Target, the C-terminal knotted domain of ketol-acid reductoisomerase from Methanosphaerula palustris: TFREETETDLFGEQAVLCGGVTSLIKAGFETLVDAGYAPEMAYLEVLHEMKLIVDMIYEGGFTNMRDSISNTALYGDLTRGPRVIGEDSRIAMEEILEEIQNGEFAREWMLENIVNRPVFTALKRNDEEHLLEEVGAEIRGLMPQF

Starting antibody Fv: VH: QVQLQESGPGLVKPSETLSLTCTVSGFPVNQRHWHWVRQAPGKGLEWLGVIHPSGIADYNTPFTSRLTISVDTSKNQFSLKLSSVTAADTAVYYCARSYPPGFDHWGQGTLVTVSS VL: EIVLTQSPDFQSVTPKEKVTITCRASQSVSKWLHWYQQKPDQSPKLLIKHATTLLSGIPSRFSGSGSGTDFTLTINSLEAEDAATYYCQQNSFGLWTFGQGTKLEIK

Backbone model:
């Protein structure tokens, strides 16, 4: 139904396609930088190379992607992935879905708009000022084929 | 395990501001929805409001002009301020967490008496 | 505003008997209704979520049914420890409302 399509679209963008992916990338970037690695290296390894992995999944599913990487990478994929996205993440996804279904998200967004979006604006500014964005802009400027 | 503990003055004078703090242990305060609920002596439960992980608060309609709920992430606490109190605001005040669905964790409650 | 009306307000009951408490919503709340138990001088305790789902650790003699506007909490074979006040609660559209409560006492 239209309701089901709307609810699944919101869930997908919030938990996976936009919210989940960007939070995962930032967490990986921050972990490497906090550990002392060069921010440029962290950006390349965590964000820039993601397109290759996504293209492989798009072309032939997880099987294709996993047949295209080394056994070392595959072992890490299968054993470490569930530790990064584990039970706590699954529980958060269930909560996010319920907030969509019961109207809580819609009400929260309505209240934010009534007061002209101060929280939204602050969150957006903080995201735009993240080191990952500064490093990304520099690296994209060095890559003529884009 | 998640634990919630209310704290604050037990006596407040009429027309002043009632101020309470809920200290959360065992879970980050900025990752769930936190509520205040009160219960006047001999009466039922009354939902006051919620603060969301985003920092946005929402209030039960009768309280929109008098109630403020806020969060202090550095202390892992959230707070209630209710202005212009009267004897009708005498109640046991509870903090609670909603985790889908319903309020699955509650504080022990603290009695606040509004009296001259 | 959605109003939840419980029936009865008070009931004196005999152990081992079946007890039924109702909650009626002024408009549909779908399955977004929950039941709580509160014993004297204690915080409320969540018993049932989403109208019918019993929380872990709650005795199986408790059950819930209903959807939309009419909901029921049932205690099959009442125990003495079940003497308490019971509340329904809805959270449709991100707003929370409690029913007025039903007090159960042991005869």
């Amino acid at each position: 139904t239209f309701r089901e399509e709307t609810e699944t679209d919101l869930f997908g963008e919030q938990a996976v396609l936009c919210g989940g992916v960007t939070s995962l990338i930032k967490a990986g970037f921050e972990t490497l930088v906090d550990a002392g690695y060069a921010p440029e290296m962290a950006y390349l390894e965590v964000l820039h190379e993601m397109k290759l992995i996504v293209d492989m999944i798009y072309e032939g599913g997880f099987t294709n992607m996993r047949d295209s990487i080394s056994n070392t990478a595959l072992y890490g994929d299968l054993t470490r992935g569930p530790r990064v996205i584990g039970e706590d993440s699954r529980i958060a996804m269930e909560e996010i879905l319920e907030e969509i279904q019961n109207g809580e998200f819609a009400r929260e967004w309505m209240l934010e708009n009534i007061v002209n979006r101060p929280v939204f604006t602050a969150l957006k500014r903080n995201d735009e000022e993240h080191l990952l964005e500064e490093v990304g802009a520099e690296i994209r400027g060095l890559m003529p084929q884009f | 395990q998640v634990q919630l503990q209310e704290s604050g003055p037990g006596l407040v004078k009429p027309s002043e501001t009632l101020s309470l703090t809920c200290t959360v242990s065992g879970f980050p305060v900025n990752q769930r929805h936190w509520h205040w609920v009160r219960q006047a002596p001999g009466k039922g439960l009354e939902w006051l409001g919620v603060i969301h992980p985003s920092g946005i608060a929402d209030y039960n309609t009768p309280f929109t002009s008098r109630l403020t709920i806020s969060v202090d992430t550095s202390k892992n606490q959230f707070s209630l301020k209710l202005s212009s109190v009267t004897a009708a605001d005498t109640a046991v005040y509870y903090c609670a967490r909603s985790y889908p669905p319903g309020f699955d964790h509650w504080g022990q409650g603290t009695l606040v008496t509004v009296s001259s | 505003e959605i109003v939840l009306t419980q029936s009865p307000d008070f009931q004196s009951v005999t152990p081992k008997e079946k007890v039924t408490i109702t909650c009626r919503a002024s408009q549909s709340v779908s399955k977004w209704l929950h039941w709580y138990q509160q014993k004297p001088d204690q915080s409320p305790k969540l018993l049932i979520k989403h109208a019918t789902t019993l929380l872990s650790g709650i005795p199986s003699r408790f059950s819930g049914s209903g959807s939309g506007t009419d909901f029921t909490l049932t205690i099959n074979s009442l125990e003495a420890e079940d003497a308490a006040t019971y509340y329904c609660q809805q959270n449709s559209f991100g707003l929370w409302t409690f029913g007025q409560g039903t007090k159960l006492e042991i005869k």

The site is a mostly helical surface rich in glutamate: E95, E98, E99, E104, E108 and E112. Among these lie polar Q101 and N102, the loop residue G103, basic R107, and nonpolar A106, L111 and V119.

Every binding outcome here comes from a computed assessment of a modelled structure, and nothing is measured. Each design edits the parent, the best design so far. Binder residues carry VH or VL, unprefixed residues belong to the target, and numbering is sequential along each chain.

## Design 1

Would VH R32H + VH P101S make the binder better?

Prediction: Probably, yes. In CDR-H1, VH R32 forms a salt bridge with E95, which the histidine only brushes. In CDR-H3, VH P101 grazes E98, whereas serine hydrogen-bonds to E98 and N102. VH H52 also gains a hydrogen bond to E104. The new bonds may outweigh the lost bridge, though neither edit can be credited alone. Both carry forward.

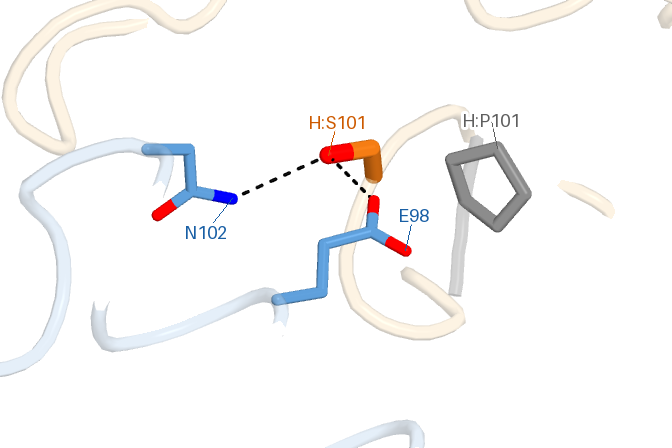
VH P101S beside E98 and N102, with the old side chain gray, the new one orange and target residues blue. Only one of the repeated predictions is pictured each time, with dashes for its possible hydrogen bonds; the discussion ignores those that don't recur across predictions.

## Design 2

Does VH Y99P sacrifice binding strength?

Prediction: No, strength improves. This CDR-H3 tyrosine rests against I91 and E95, and proline keeps only the E95 contact. Hydrogen bonds from VH H52 to E104 and VH S101 to E98 disappear, as does VL F93's contact with G103, while VL N91 gains a backbone hydrogen bond to N102. The contacts hardly explain the gain; proline may stiffen the loop in a useful shape. This becomes the parent.

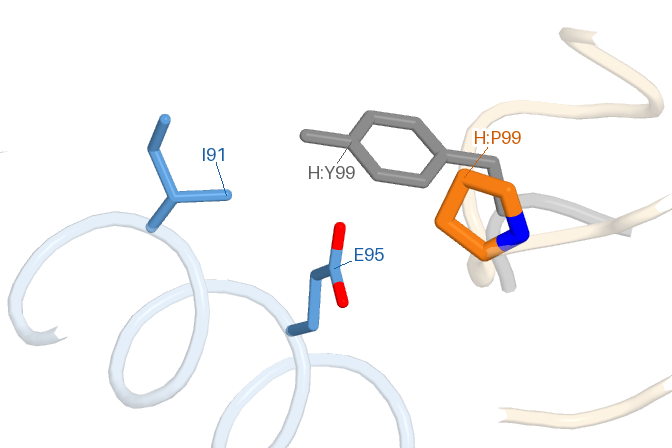
VH Y99P with I91 and E95.

## Design 3

If built, would the VH P100Y design beat the parent at binding?

Prediction: Probably not; it falls far short. In CDR-H3, VH P100 nestles against E95, E98 and E99. Tyrosine lies against I91 instead, and hydrogen bonds from VH H32 to E95 and VH H33 to E104 break. VH S101 bonds to E98 again, but the large ring seems a poor fit for proline's space. The parent stays.

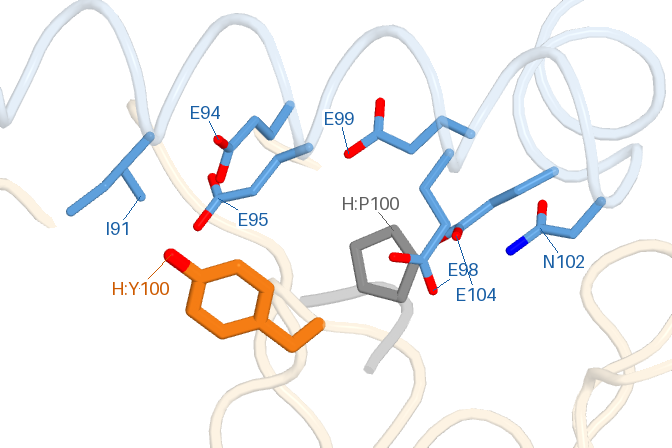
VH P100Y among I91, E95, E98 and E99.

## Design 4

How would VH H52F + VL W32F change engagement with the target?

Prediction: It weakens engagement greatly. In CDR-H2, VH F52 still touches E104 and E108 but lacks histidine's polar nitrogens. In CDR-L1, VL F32 keeps tryptophan's contacts with Q101 and N102 but loses E98. VH H33 also loses its hydrogen bond to E99, and VH I56 leaves E108 and V119. Either edit could be responsible, and neither is kept.

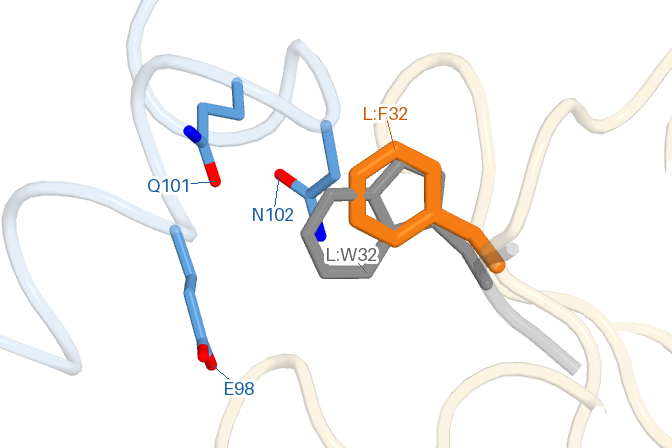
VL W32F with E98, Q101 and N102.

## Design 5

With VH I56K, does binding drop?

Prediction: Yes, it drops steeply. In CDR-H2, VH I56 lies against E108, E112 and V119. With lysine, the binder cannot be placed reliably, so its new contacts are unknown. Despite the nearby acids, this spot may need a branched nonpolar side chain to cover valine and the glutamates' carbon stems. Isoleucine stays.

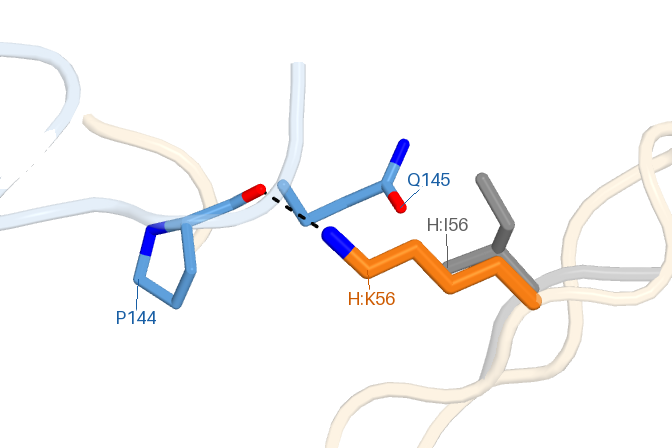
VH I56K with P144 and Q145, the parent overlaid on the new pose.

## Design 6

In brief, what does VL S92Y mean for binding?

Prediction: Slight improvement. At this CDR-L3 position, serine and tyrosine both merely skim N102. Neighbouring VL F93 regains its contact with G103, so the benefit may be indirect, through a small adjustment of the loop. The edit joins the parent.

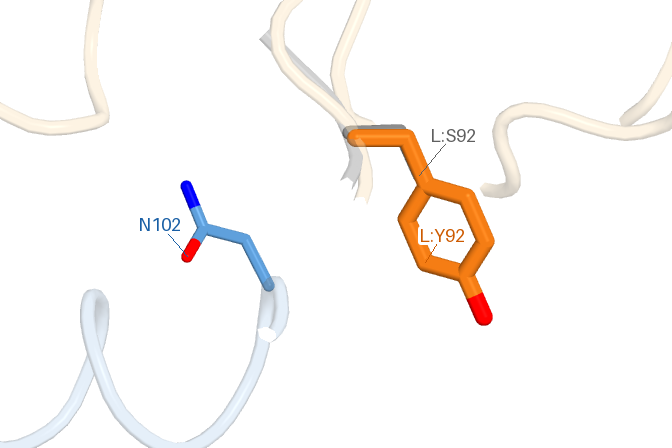
VL S92Y beside N102.

## Design 7

Would VL W32L make the binder better?

Prediction: Probably not; it looks far worse. VL W32 spreads across E98, Q101 and N102, and with leucine no dependable binding arrangement emerges. Being hydrophobic is apparently insufficient here, where tryptophan's broad, flat ring may be needed to span the surface. The edit is dropped.

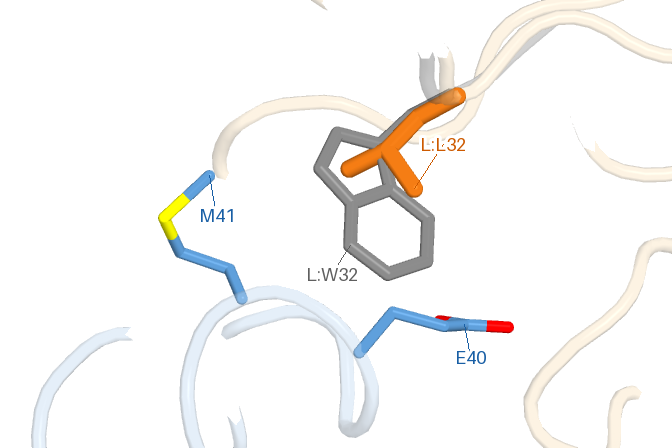
VL W32L with E40 and M41, the parent overlaid on the new pose.

## Design 8

Does VL F93E sacrifice binding strength?

Prediction: No, strength is roughly preserved. In CDR-L3, glutamate gives up phenylalanine's contacts with G103 and R107, and VH P100 slips off E95. The backbone-to-backbone hydrogen bond with N102 survives, suggesting that the main chain matters more here than the ring. The parent is unchanged.

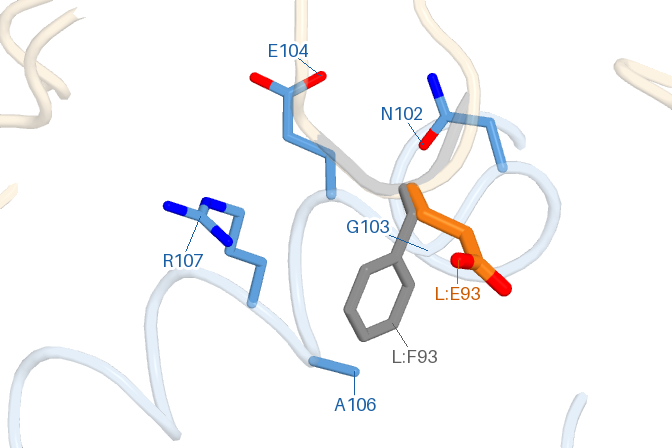
VL F93E near N102, G103 and R107.

## Design 9

If built, would the VL F93R design outdo the parent?

Prediction: Probably not; they are about even. Arginine likewise keeps the backbone bond to N102 and loses the ring's contacts, while VH I56 trades E108 for L111. Opposite charges fare alike, which supports a minor role for this side chain. Phenylalanine remains.

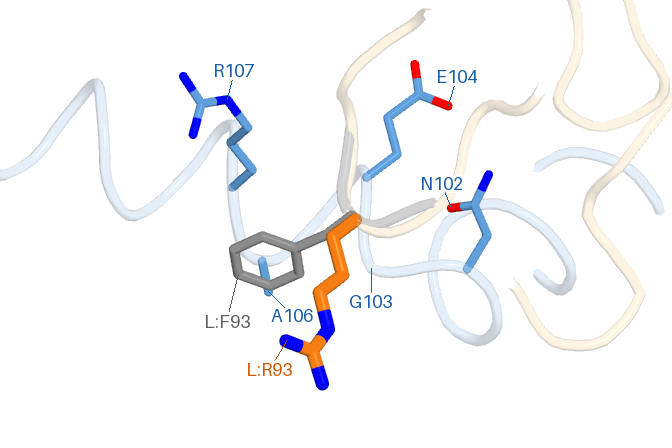
VL F93R near N102, G103 and R107.

## Design 10

How would VH P100R alter engagement?

Prediction: It weakens engagement sharply. Arginine keeps contact with E95 and forms a salt bridge with E94, but abandons proline's contacts with E98 and E99. Hydrogen bonds from VH H32 to E95 and VL N91 to N102 vanish, although others form. As with tyrosine, a large side chain seems to spoil a close fit, even with a complementary charge. Proline stays.

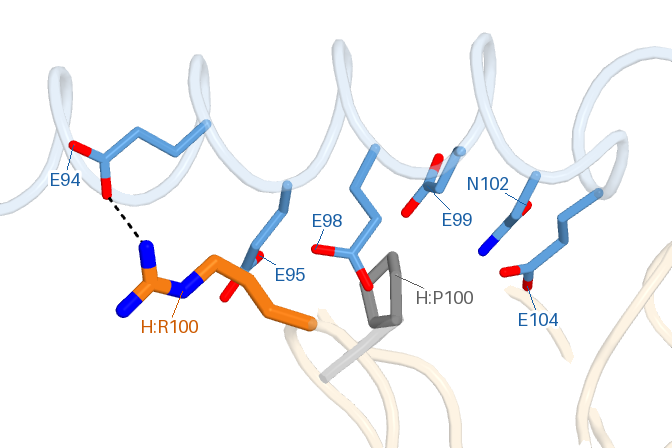
VH P100R among E94, E95, E98 and E99.

## Design 11

Consider VH D58W: does binding drop?

Prediction: Yes, it drops. In CDR-H2, VH D58 forms a salt bridge with R107 and touches L111. Tryptophan covers R107, E108 and L111, and VH H52 and VL F93 gain hydrogen bonds. These additions apparently fail to repay the loss of the charge pair. The edit is set aside.

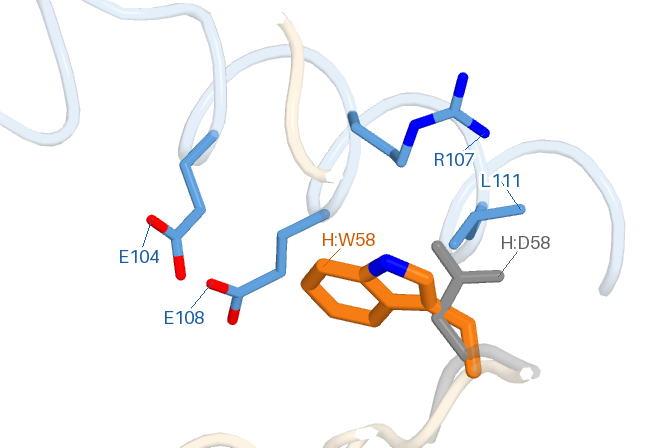
VH D58W with E104, R107, E108 and L111.

## Design 12

In brief, what follows for binding from VH H32N + VL W32T?

Prediction: Steep decline. The parent's VH H32 hydrogen-bonds to E95, which asparagine scarcely reaches. Threonine reduces VL W32's coverage of E98, Q101 and N102 to a glancing touch on N102, and VL N91 loses its bond there. The result fits a need for the large ring, but the two effects cannot be separated. The parent stands.

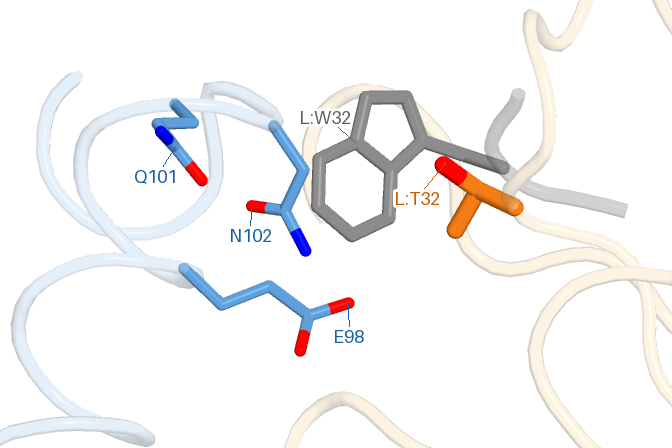
VL W32T with E98, Q101 and N102.

## Design 13

Would VH S101K + VL G94Y improve the binder?

Prediction: Probably not; it looks much worse. VH S101 lightly touches E98, and VL G94, in CDR-L3, skirts N102, G103, E104 and R107. The edited complex is too uncertain to read contacts from. Either larger side chain might crowd the interface, and neither is kept.

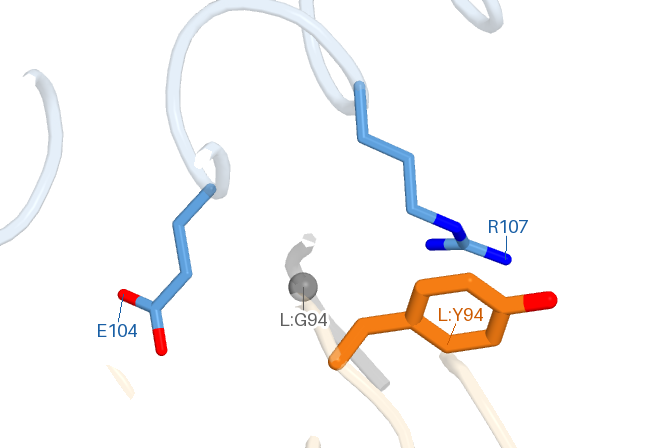
VL G94Y with E104 and R107.

## Design 14

Does VH S54M + VH A57I cost binding strength?

Prediction: Yes, slightly. In CDR-H2, methionine exchanges VH S54's hydrogen bond to E108 for a nonpolar contact with L123. VH A57 and its replacement both just brush L111. Elsewhere, VH D104 comes close to the similarly charged E95. The lost bond or this repulsion may account for the small cost. Both edits are dropped.

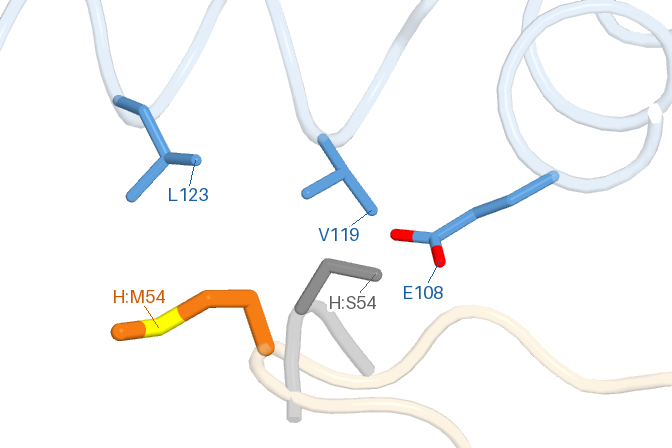
VH S54M with E108, V119 and L123.

## Design 15

If built, would VH H33D + VH H52F bind better than the parent?

Prediction: Probably not; it falls far behind. In CDR-H1, VH H33 hydrogen-bonds to E99 and E104, whereas aspartate puts a negative charge beside both. VH F52 retains contact with E104 and E108, but VH I56 again leaves E108 and V119. Repulsion is a plausible cause, though VH H52F may contribute. The parent stays.

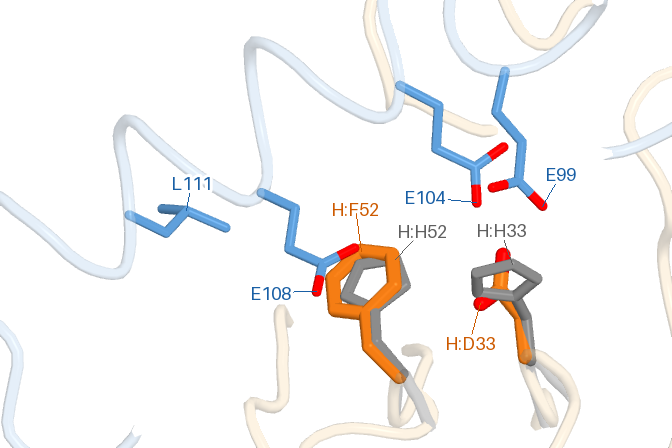
VH H33D + VH H52F with E99, E104, E108 and L111.

## Design 16

How would VH H52K affect engagement?

Prediction: It weakens engagement severely. Histidine sits against E104 and E108, while lysine touches only E108. VH H33 also lets go of E99, and VL N91 loses its bond to N102. A compact polar ring may fit between these glutamates better than a long, flexible cation. Histidine remains.

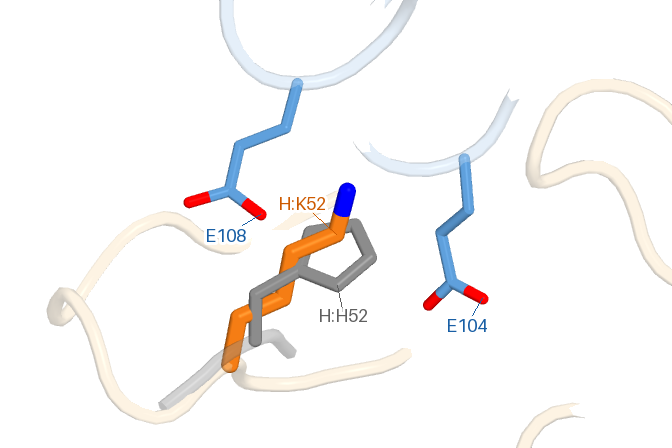
VH H52K with E104 and E108.

## Design 17

Consider VH P100Y + VH S101H: does binding fall?

Prediction: Yes, it falls a long way. Tyrosine lies against I91, E94 and E95 and hydrogen-bonds to the target's backbone, but gives up proline's contacts with E98 and E99. Histidine bonds to E94, where serine grazes E98. VH P99 loses E95, and VL N91 loses N102. Contacts further along the helix seem a poor substitute for the original fit. Neither edit is kept.

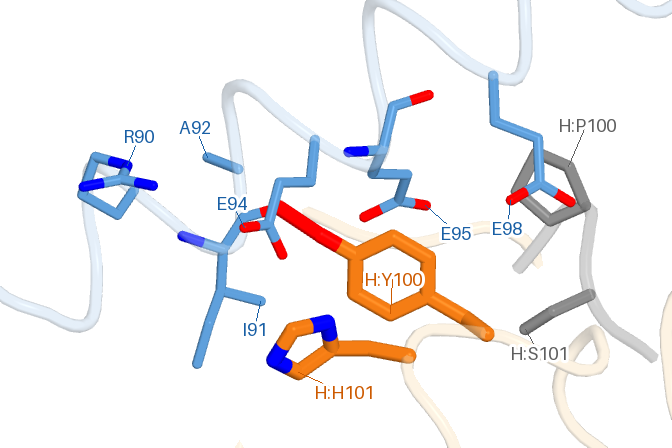
VH P100Y + VH S101H with I91, E94, E95 and E98, the parent overlaid on the new pose.

## Design 18

In brief, what does VH I56N + VH P100Y do to binding?

Prediction: Large decline. The edits remove the isoleucine that meets E108, E112 and V119 and the proline that meets E95, E98 and E99. No trustworthy placement results. Both positions are sensitive to single edits, so both may contribute. The parent is retained.

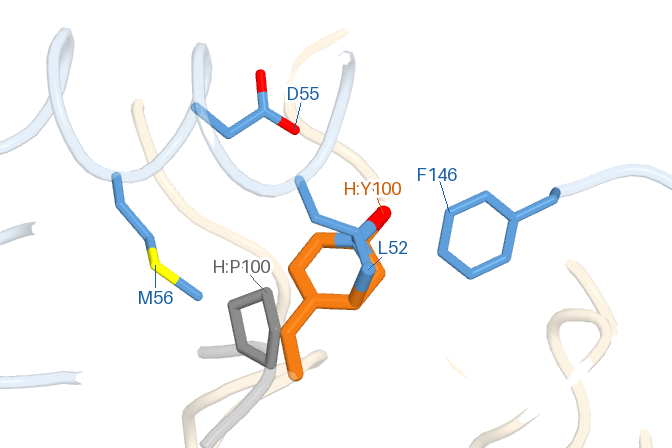
VH P100Y with L52, D55, M56 and F146, the parent overlaid on the new pose.

## The resulting design

The best design overall: VH: QVQLQESGPGLVKPSETLSLTCTVSGFPVNQHHWHWVRQAPGKGLEWLGVIHPSGIADYNTPFTSRLTISVDTSKNQFSLKLSSVTAADTAVYYCARSPPSGFDHWGQGTLVTVSS VL: EIVLTQSPDFQSVTPKEKVTITCRASQSVSKWLHWYQQKPDQSPKLLIKHATTLLSGIPSRFSGSGSGTDFTLTINSLEAEDAATYYCQQNYFGLWTFGQGTKLEIK

It carries VH R32H + VH Y99P + VH P101S + VL S92Y. Its interface is modelled with confidence, and it is predicted to bind far better than the start.

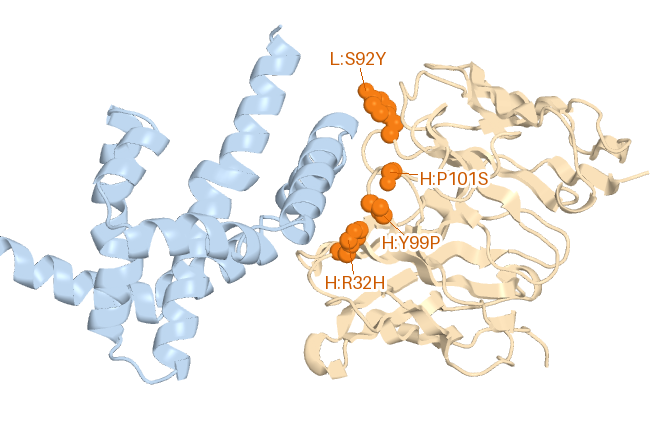
The final complex, with the target pale blue, the binder pale orange and side chains that differ from the start as orange spheres.

## What this target wants

The predictions favor compact hydrogen-bonding side chains against the glutamates: VH H32 at E95, VH H33 at E99 and E104, and VH S54 at E108, with the ring of VH H52 between E104 and E108. They also favor an acid, VH D58, opposite R107.

Close fit appears to carry the rest: prolines at VH 99 and 100 against the helix around E95, branched VH I56 beside V119, and broad VL W32 across E98, Q101 and N102. CDR-L3 holds N102 through backbone hydrogen bonds, and VL 93 tolerates either charge.

The predictions argue against bulk at VH 100, shrinking VL W32, giving up the R107 salt bridge and, less certainly, an acid at VH 33. Although the site is acidic, positive charge seems no substitute for fit: lysine at VH 52 or 56 and arginine at VH 100 are each predicted to weaken binding greatly.